Engineer: How does a nanobody grip a largely helical surface where oily and aromatic side chains lie among charged ones? The target is a RelE/ParE family toxin from a type II toxin-antitoxin system of Cyclobacteriaceae.

Target sequence: MKYSLHFIEEARLDIKEAFQWYDSKLPELGNSFLDSLYKSLEVIERNPYQYQIQLRSIRKAVLKRFPYLVIFTIKGQRVIVLGVIHSSRNPTVWKKRT

Starting nanobody: QVQLVESGGGLVQAGDSLRLSCAASGRTGYISTMGWFRQAPGKERERVASISSLSGRTDYADSVKGRFTISRDNAKRTLYLQMNTLKPEDTAVYYCAANTLLGEDYWGQGTQVTVSS

Predicted complex (target, then binder):
Amino acid sequence: MKYSLHFIEEARLDIKEAFQWYDSKLPELGNSFLDSLYKSLEVIERNPYQYQIQLRSIRKAVLKRFPYLVIFTIKGQRVIVLGVIHSSRNPTVWKKRT
Amino acid sequence: QVQLVESGGGLVQAGDSLRLSCAASGRTGYISTMGWFRQAPGKERERVASISSLSGRTDYADSVKGRFTISRDNAKRTLYLQMNTLKPEDTAVYYCAANTLLGEDYWGQGTQVTVSS
């Protein structure tokens, strides 16, 4: 089954902020973050239901090699990305976006 | 940076087919969506078709459903628009577009398609 990925505005800002932070630290580190994110999103797209439900319909996926979580929900054929959040952040950050 | 270069436009007669190509280069691994837009003289640019780079889901404007097909060749990093049963109202400059995970938009220079009656 094919899913479409959608990002809420806050999730887009999360990605931009993380990229800018890593890109400012070392050459190519921002691109490495985006590569890890893209690969995680491909896995989510193939089988979003494999991820454990955290609260009601919300699921999370752990990014490889970066301390970030992809927070998402599924509505029909749509995967809605609610956040891309540093794993040390308080869960209330993404719970408010539901 | 993403560069998009369209090709395949031209002058054809009503009922003919054309296949447009869009070669993507640069930082293409972060493209989330690609699509084709068109702009006829005196009109606003409109979406023709789009495809998600992640899901592969396609979407079409009502005016082209059943006649146009969008597709991708990931190995060649090329986007296609197969345009069948062309009509004079399809006459426009056709643009390839890409949106990235960062929300950046990139556009090609456009290719002219002219359909004579």

Analyst: It has to cover the nonpolar groups without stranding charges away from water. The structures and binding changes here are all computed, not measured. Numbering runs sequentially along each chain, without an antibody scheme. Every mutation is in the binder, made on the working design, meaning the best so far.

Engineer: In CDR2, L54 rests against target Y38, L41 and E42. What does L54→I do?

Analyst: Predicted binding is about the same, so leucine stays. Isoleucine keeps those partners, reaches target L5 and adds a backbone hydrogen bond to Y38. Either aliphatic shape seems to fit.

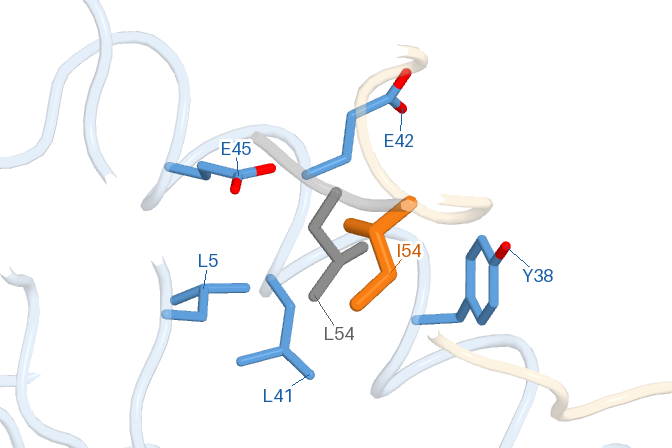
L54→I beside target L5, Y38, L41, E42 and E45, with the old side chain gray, the new one orange and target residues blue. Only one of the repeated predictions is pictured each time, with dashes for its possible hydrogen bonds; the text counts only contacts that most of the models share.

Engineer: And L54→K, against those same residues?

Analyst: Predicted binding is much weaker, and the variant is dropped. No reliable pose emerges, but burying a charge beside target Y38 and L41 is plausibly costly.

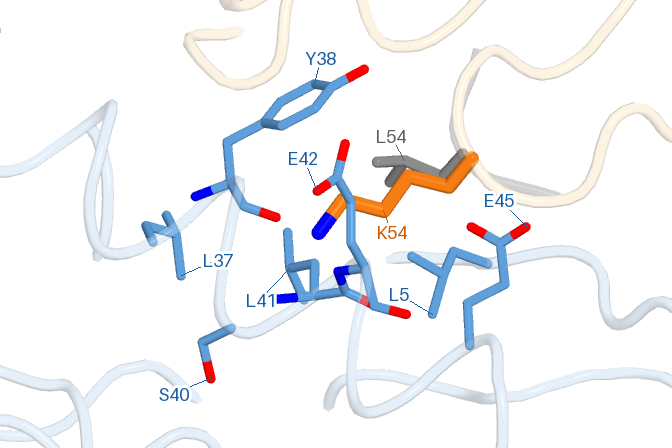
L54→K laid onto the earlier design's pose, near target Y38, L41, E42 and E45.

Engineer: S32 in CDR1 has no consistent partner. What about S32→I?

Analyst: The modelled interface improves greatly, making this the working design. I32 lies against target F7 and Y38, probably covering aromatic surface that serine leaves bare. Elsewhere, binder Y30 gains a hydrogen bond to target D35 and binder R57 one to the backbone of target K2, while binder L101 loses its bond to target R12.

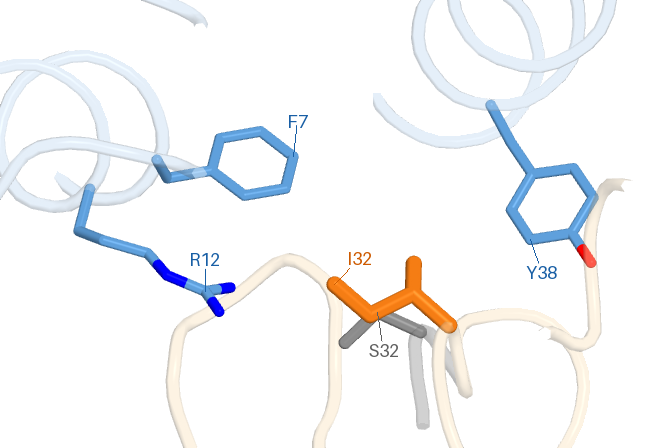
S32→I with target F7, R12 and Y38.

Engineer: Suppose I32→L alters that aromatic contact, while S52→V replaces a CDR2 serine hydrogen-bonded to target E45?

Analyst: The calculation disfavors the pair, so neither is kept. L32 touches target F7 but not Y38, and V52 only grazes E45. Lost packing or the missing hydroxyl could be responsible.

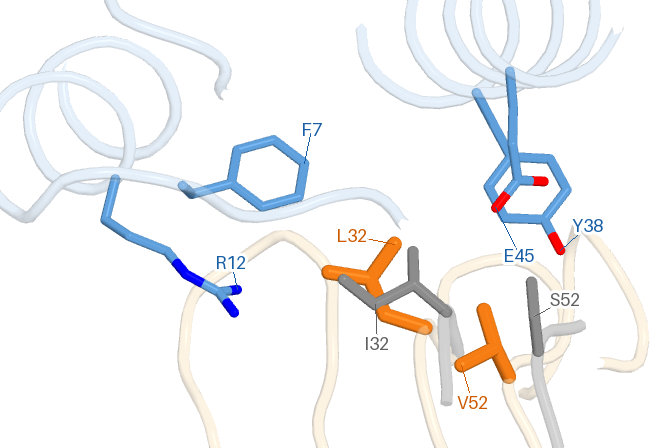
I32→L and S52→V with target F7, R12, Y38 and E45.

Engineer: Binder S53, also in CDR2, makes a backbone hydrogen bond to target Y38. How does S53→P fare?

Analyst: It is predicted to be tolerated, without enough benefit to adopt. Proline hardly meets Y38, but binder S55 and R57 gain hydrogen bonds to the target's Y3 backbone and Q77 respectively, which may compensate.

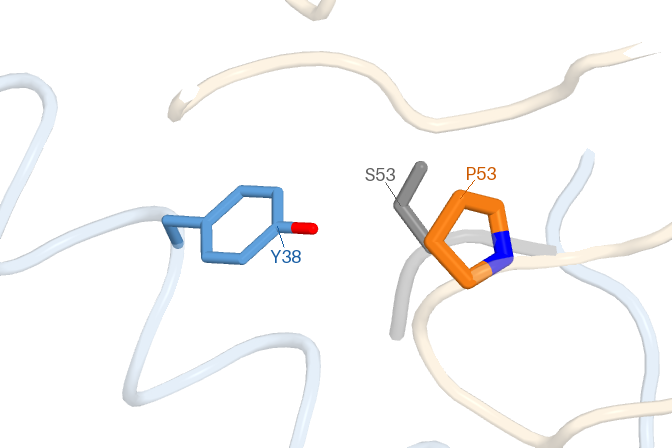
S53→P beside target Y38.

Engineer: R27 in CDR1 hydrogen-bonds to target N31. What if R27→F comes with S52→P, at the serine bonded to target E45?

Analyst: The modelled interaction gets weaker, and both are discarded. Neither new residue holds a steady contact. Giving up polar bonds at both sites is a likely cause, though their shares cannot be separated.

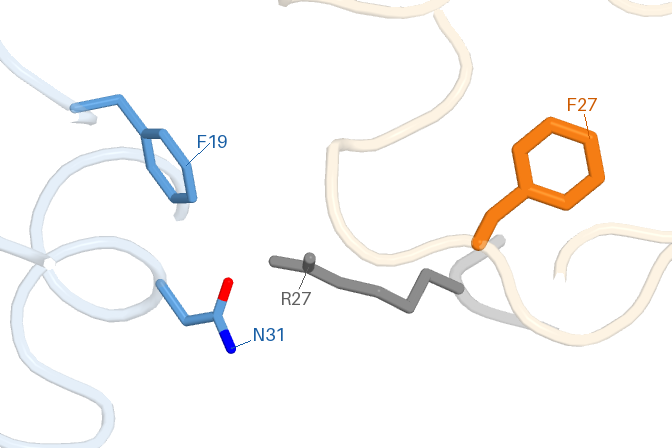
R27→F with target F19 and N31.

Engineer: Binder L54 now touches target E45 as well as Y38, L41 and E42. What about L54→D?

Analyst: It is predicted to be severely damaging, so leucine remains. There is no trustworthy pose to inspect. Aspartate presumably sacrifices nonpolar packing and brings a negative charge close to the target's glutamates.

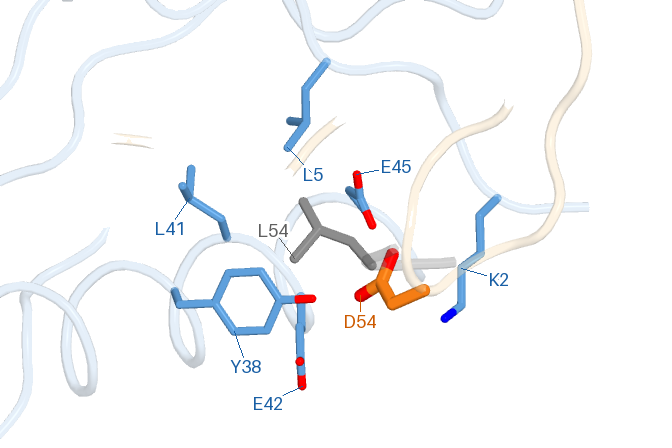
L54→D with target L5, Y38, L41, E42 and E45.

Engineer: I31 in CDR1 brushes target Y38, and T100 in CDR3 has a backbone hydrogen bond to target R12. What follows from I31→F with T100→I?

Analyst: Predicted binding hardly moves, and the working design stands. F31 makes a backbone hydrogen bond to Y38, while I100 only skims R12 and binder R27 loses its bond to target N31. Gains and losses may cancel.

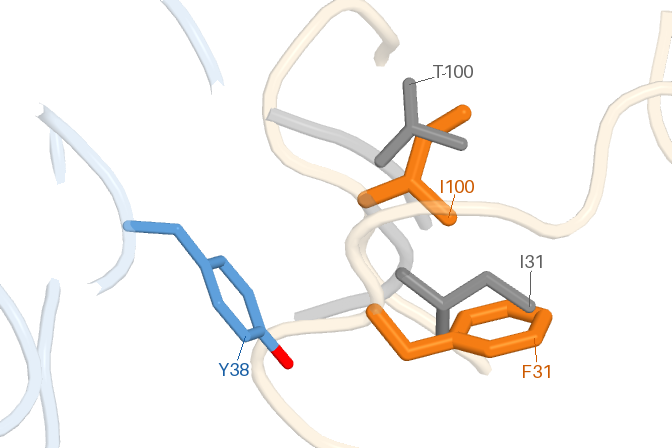
I31→F and T100→I with target Y38.

Engineer: In CDR3, N99 hydrogen-bonds to target R12, which binder G103 scarcely reaches. How about N99→E with G103→F?

Analyst: Predicted binding is stronger, and both are carried forward. F103 settles against target F7, R12, I15 and K16, while E99 has only marginal contact with R12. The ring probably covers nonpolar surface, including the carbon stems of the basic residues, but neither mutation is tested alone.

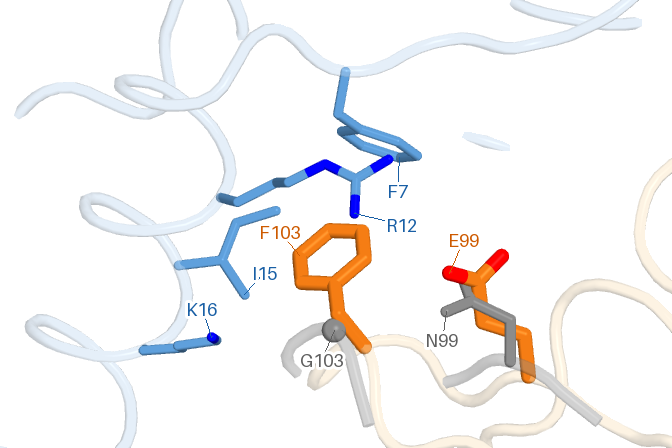
G103→F and N99→E with target F7, R12, I15 and K16.

Engineer: Take S52→T with L54→R. The serine bonds to target E45, and the leucine lies on target Y38, E42 and E45.

Analyst: The modelled interface deteriorates sharply, so the pair is rejected. R54 forms a salt bridge with E42, yet binder positions 52, 54 and 55 all lose contacts with E45. The new charge pair apparently cannot repay that disruption.

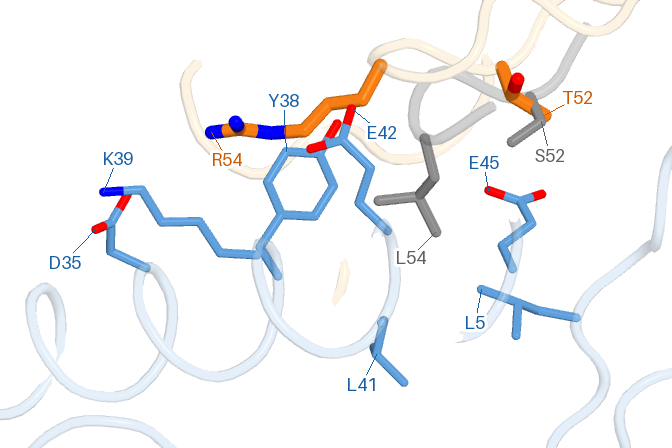
L54→R and S52→T with target Y38, L41, E42 and E45.

Engineer: L102 in CDR3 sits against target F19 and L34. What does L102→D do?

Analyst: The calculation strongly disfavors it, and leucine is retained. Aspartate still touches both residues, which probably strips water from its charge without supplying a partner. Over in CDR2, binder S52 and S53 also lose their hydrogen bonds.

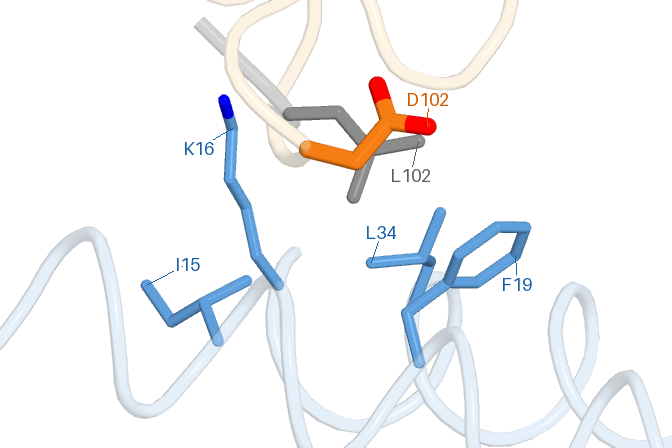
L102→D with target I15, K16, F19 and L34.

Engineer: Binder I32 currently leans on target Y38, and binder S52 still bonds to target E45. What about I32→V with S52→H?

Analyst: The modelled interaction gets much weaker, so neither stays. Valine maintains contact with Y38, but histidine finds no stable partner. Its ring may be too bulky for the serine's place, although the shorter valine could contribute.

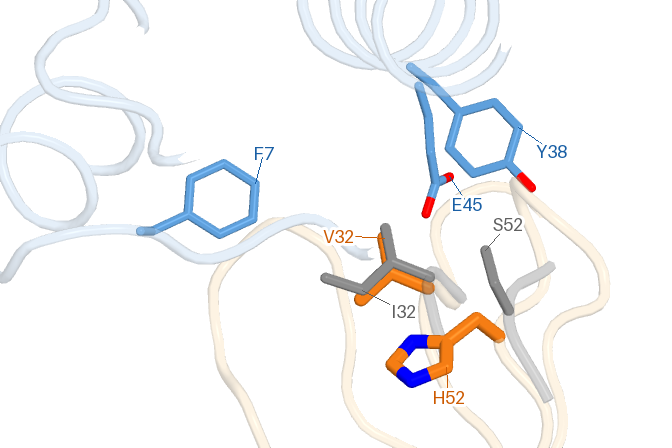
I32→V and S52→H with target F7, Y38 and E45.

Engineer: T33 in CDR1 makes no lasting contact. And T33→R?

Analyst: Predicted binding is essentially unchanged, so threonine stays. Arginine just brushes target L5, and binder R57 gains a hydrogen bond to target Q77. The new side chain probably remains mostly in water.

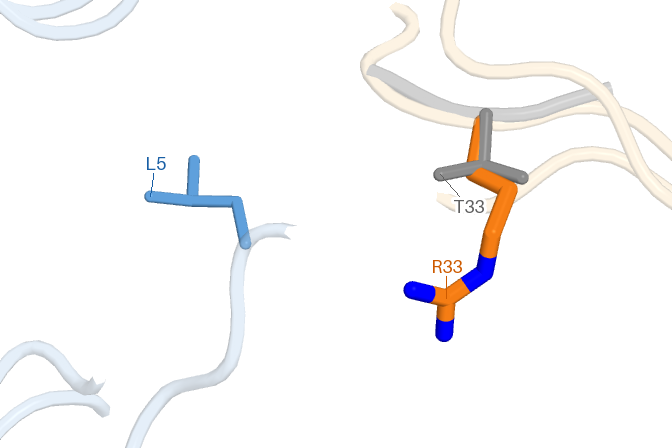
T33→R beside target L5.

Engineer: G29 in CDR1 grazes target Y38. R57 in CDR2 lies along target K2, Y3 and S4, bonding to the K2 backbone. What do G29→E and R57→S do together?

Analyst: They are predicted to be advantageous and join the working design. E29 still only grazes Y38, S57 touches just K2, and binder Y30 recovers a hydrogen bond to target D35 that was lost with the adopted CDR3 mutations. These contacts do not clearly explain the gain or assign it to either mutation.

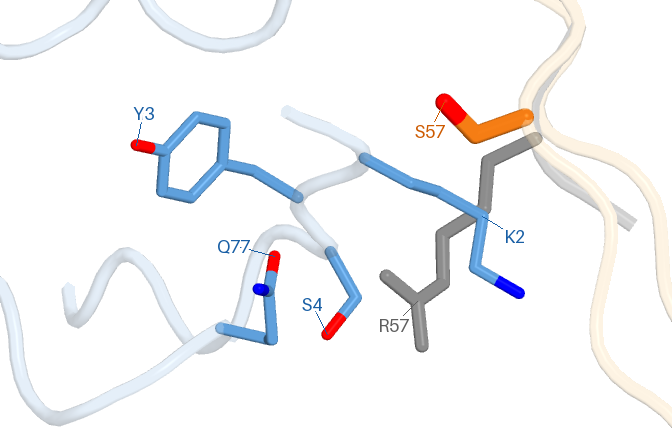
R57→S with target K2, Y3, S4 and Q77.

Engineer: What about S52→A alone, at the hydrogen bond to target E45?

Analyst: Predicted binding is weaker, so serine is kept. Alanine has no steady contact, binder S53 loses its bond to target Y38, and binder L54 slips off target L5 and E45. Since only a hydroxyl is removed, that group likely helps position the loop.

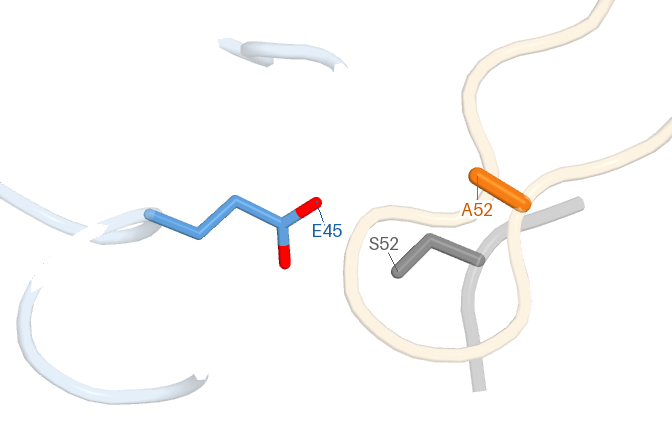
S52→A beside target E45.

Engineer: Y30 in CDR1 rests on target L34 and D35, bonding to D35 and the N31 backbone. Binder L54 touches target L5, Y38, L41, E42 and E45. How does Y30→G with L54→F fare?

Analyst: The modelled interface deteriorates, and the variant is set aside. F54 keeps all the leucine's partners, whereas G30 holds none of the tyrosine's. Binder R27 gains a salt bridge to target D35, but binder I31, S52 and S53 lose hydrogen bonds. Removing the tyrosine is a plausible cause, though phenylalanine may also crowd CDR2.

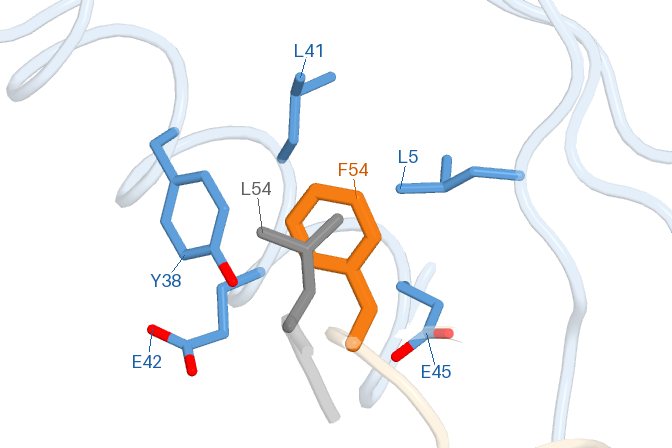
L54→F with target L5, Y38, L41, E42 and E45.

Engineer: Which design comes out best overall?

Analyst: The one carrying G29→E, S32→I, R57→S, N99→E and G103→F. Its predicted binding is much stronger than the starting nanobody's, and its interface is modelled with confidence.

Final sequence: QVQLVESGGGLVQAGDSLRLSCAASGRTEYIITMGWFRQAPGKERERVASISSLSGSTDYADSVKGRFTISRDNAKRTLYLQMNTLKPEDTAVYYCAAETLLFEDYWGQGTQVTVSS

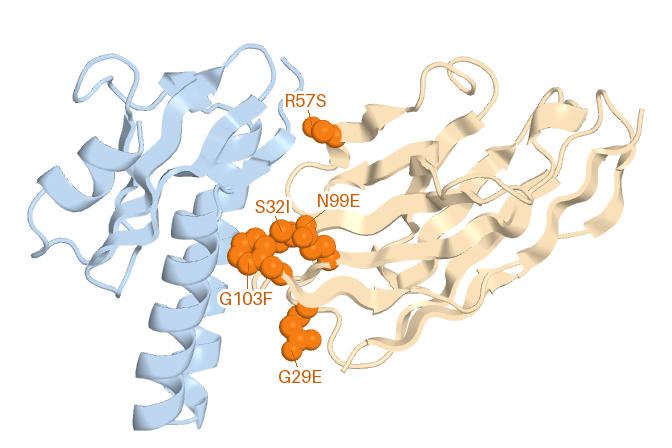
The whole final complex, with the target pale blue, the binder pale orange and side chains that differ from the start as orange spheres.

Engineer: So what does this target want from a binder?

Analyst: The predictions favor nonpolar side chains over its nonpolar surface. At binder position 32, isoleucine against target Y38 is the one gain traced to a single mutation. Position 54 suits leucine or isoleucine beside target Y38 and L41. In CDR3, L101 covers target L34, L37 and Y38, and L102 covers target F19 and L34. Binder F103 spans target F7, R12, I15 and K16, and is favored together with binder E99, which forms a salt bridge to R12 in the final model.

Around that core, the models favor keeping small, hydroxyl-bearing binder S52 for target E45, and probably binder Y30 for target N31 and D35. Not every hydrogen bond is essential, since those of binder R27 and S53 disappear in tolerated variants. The predictions argue against replacing S52 and against putting charge at binder positions 54 or 102, even where a salt bridge is within reach.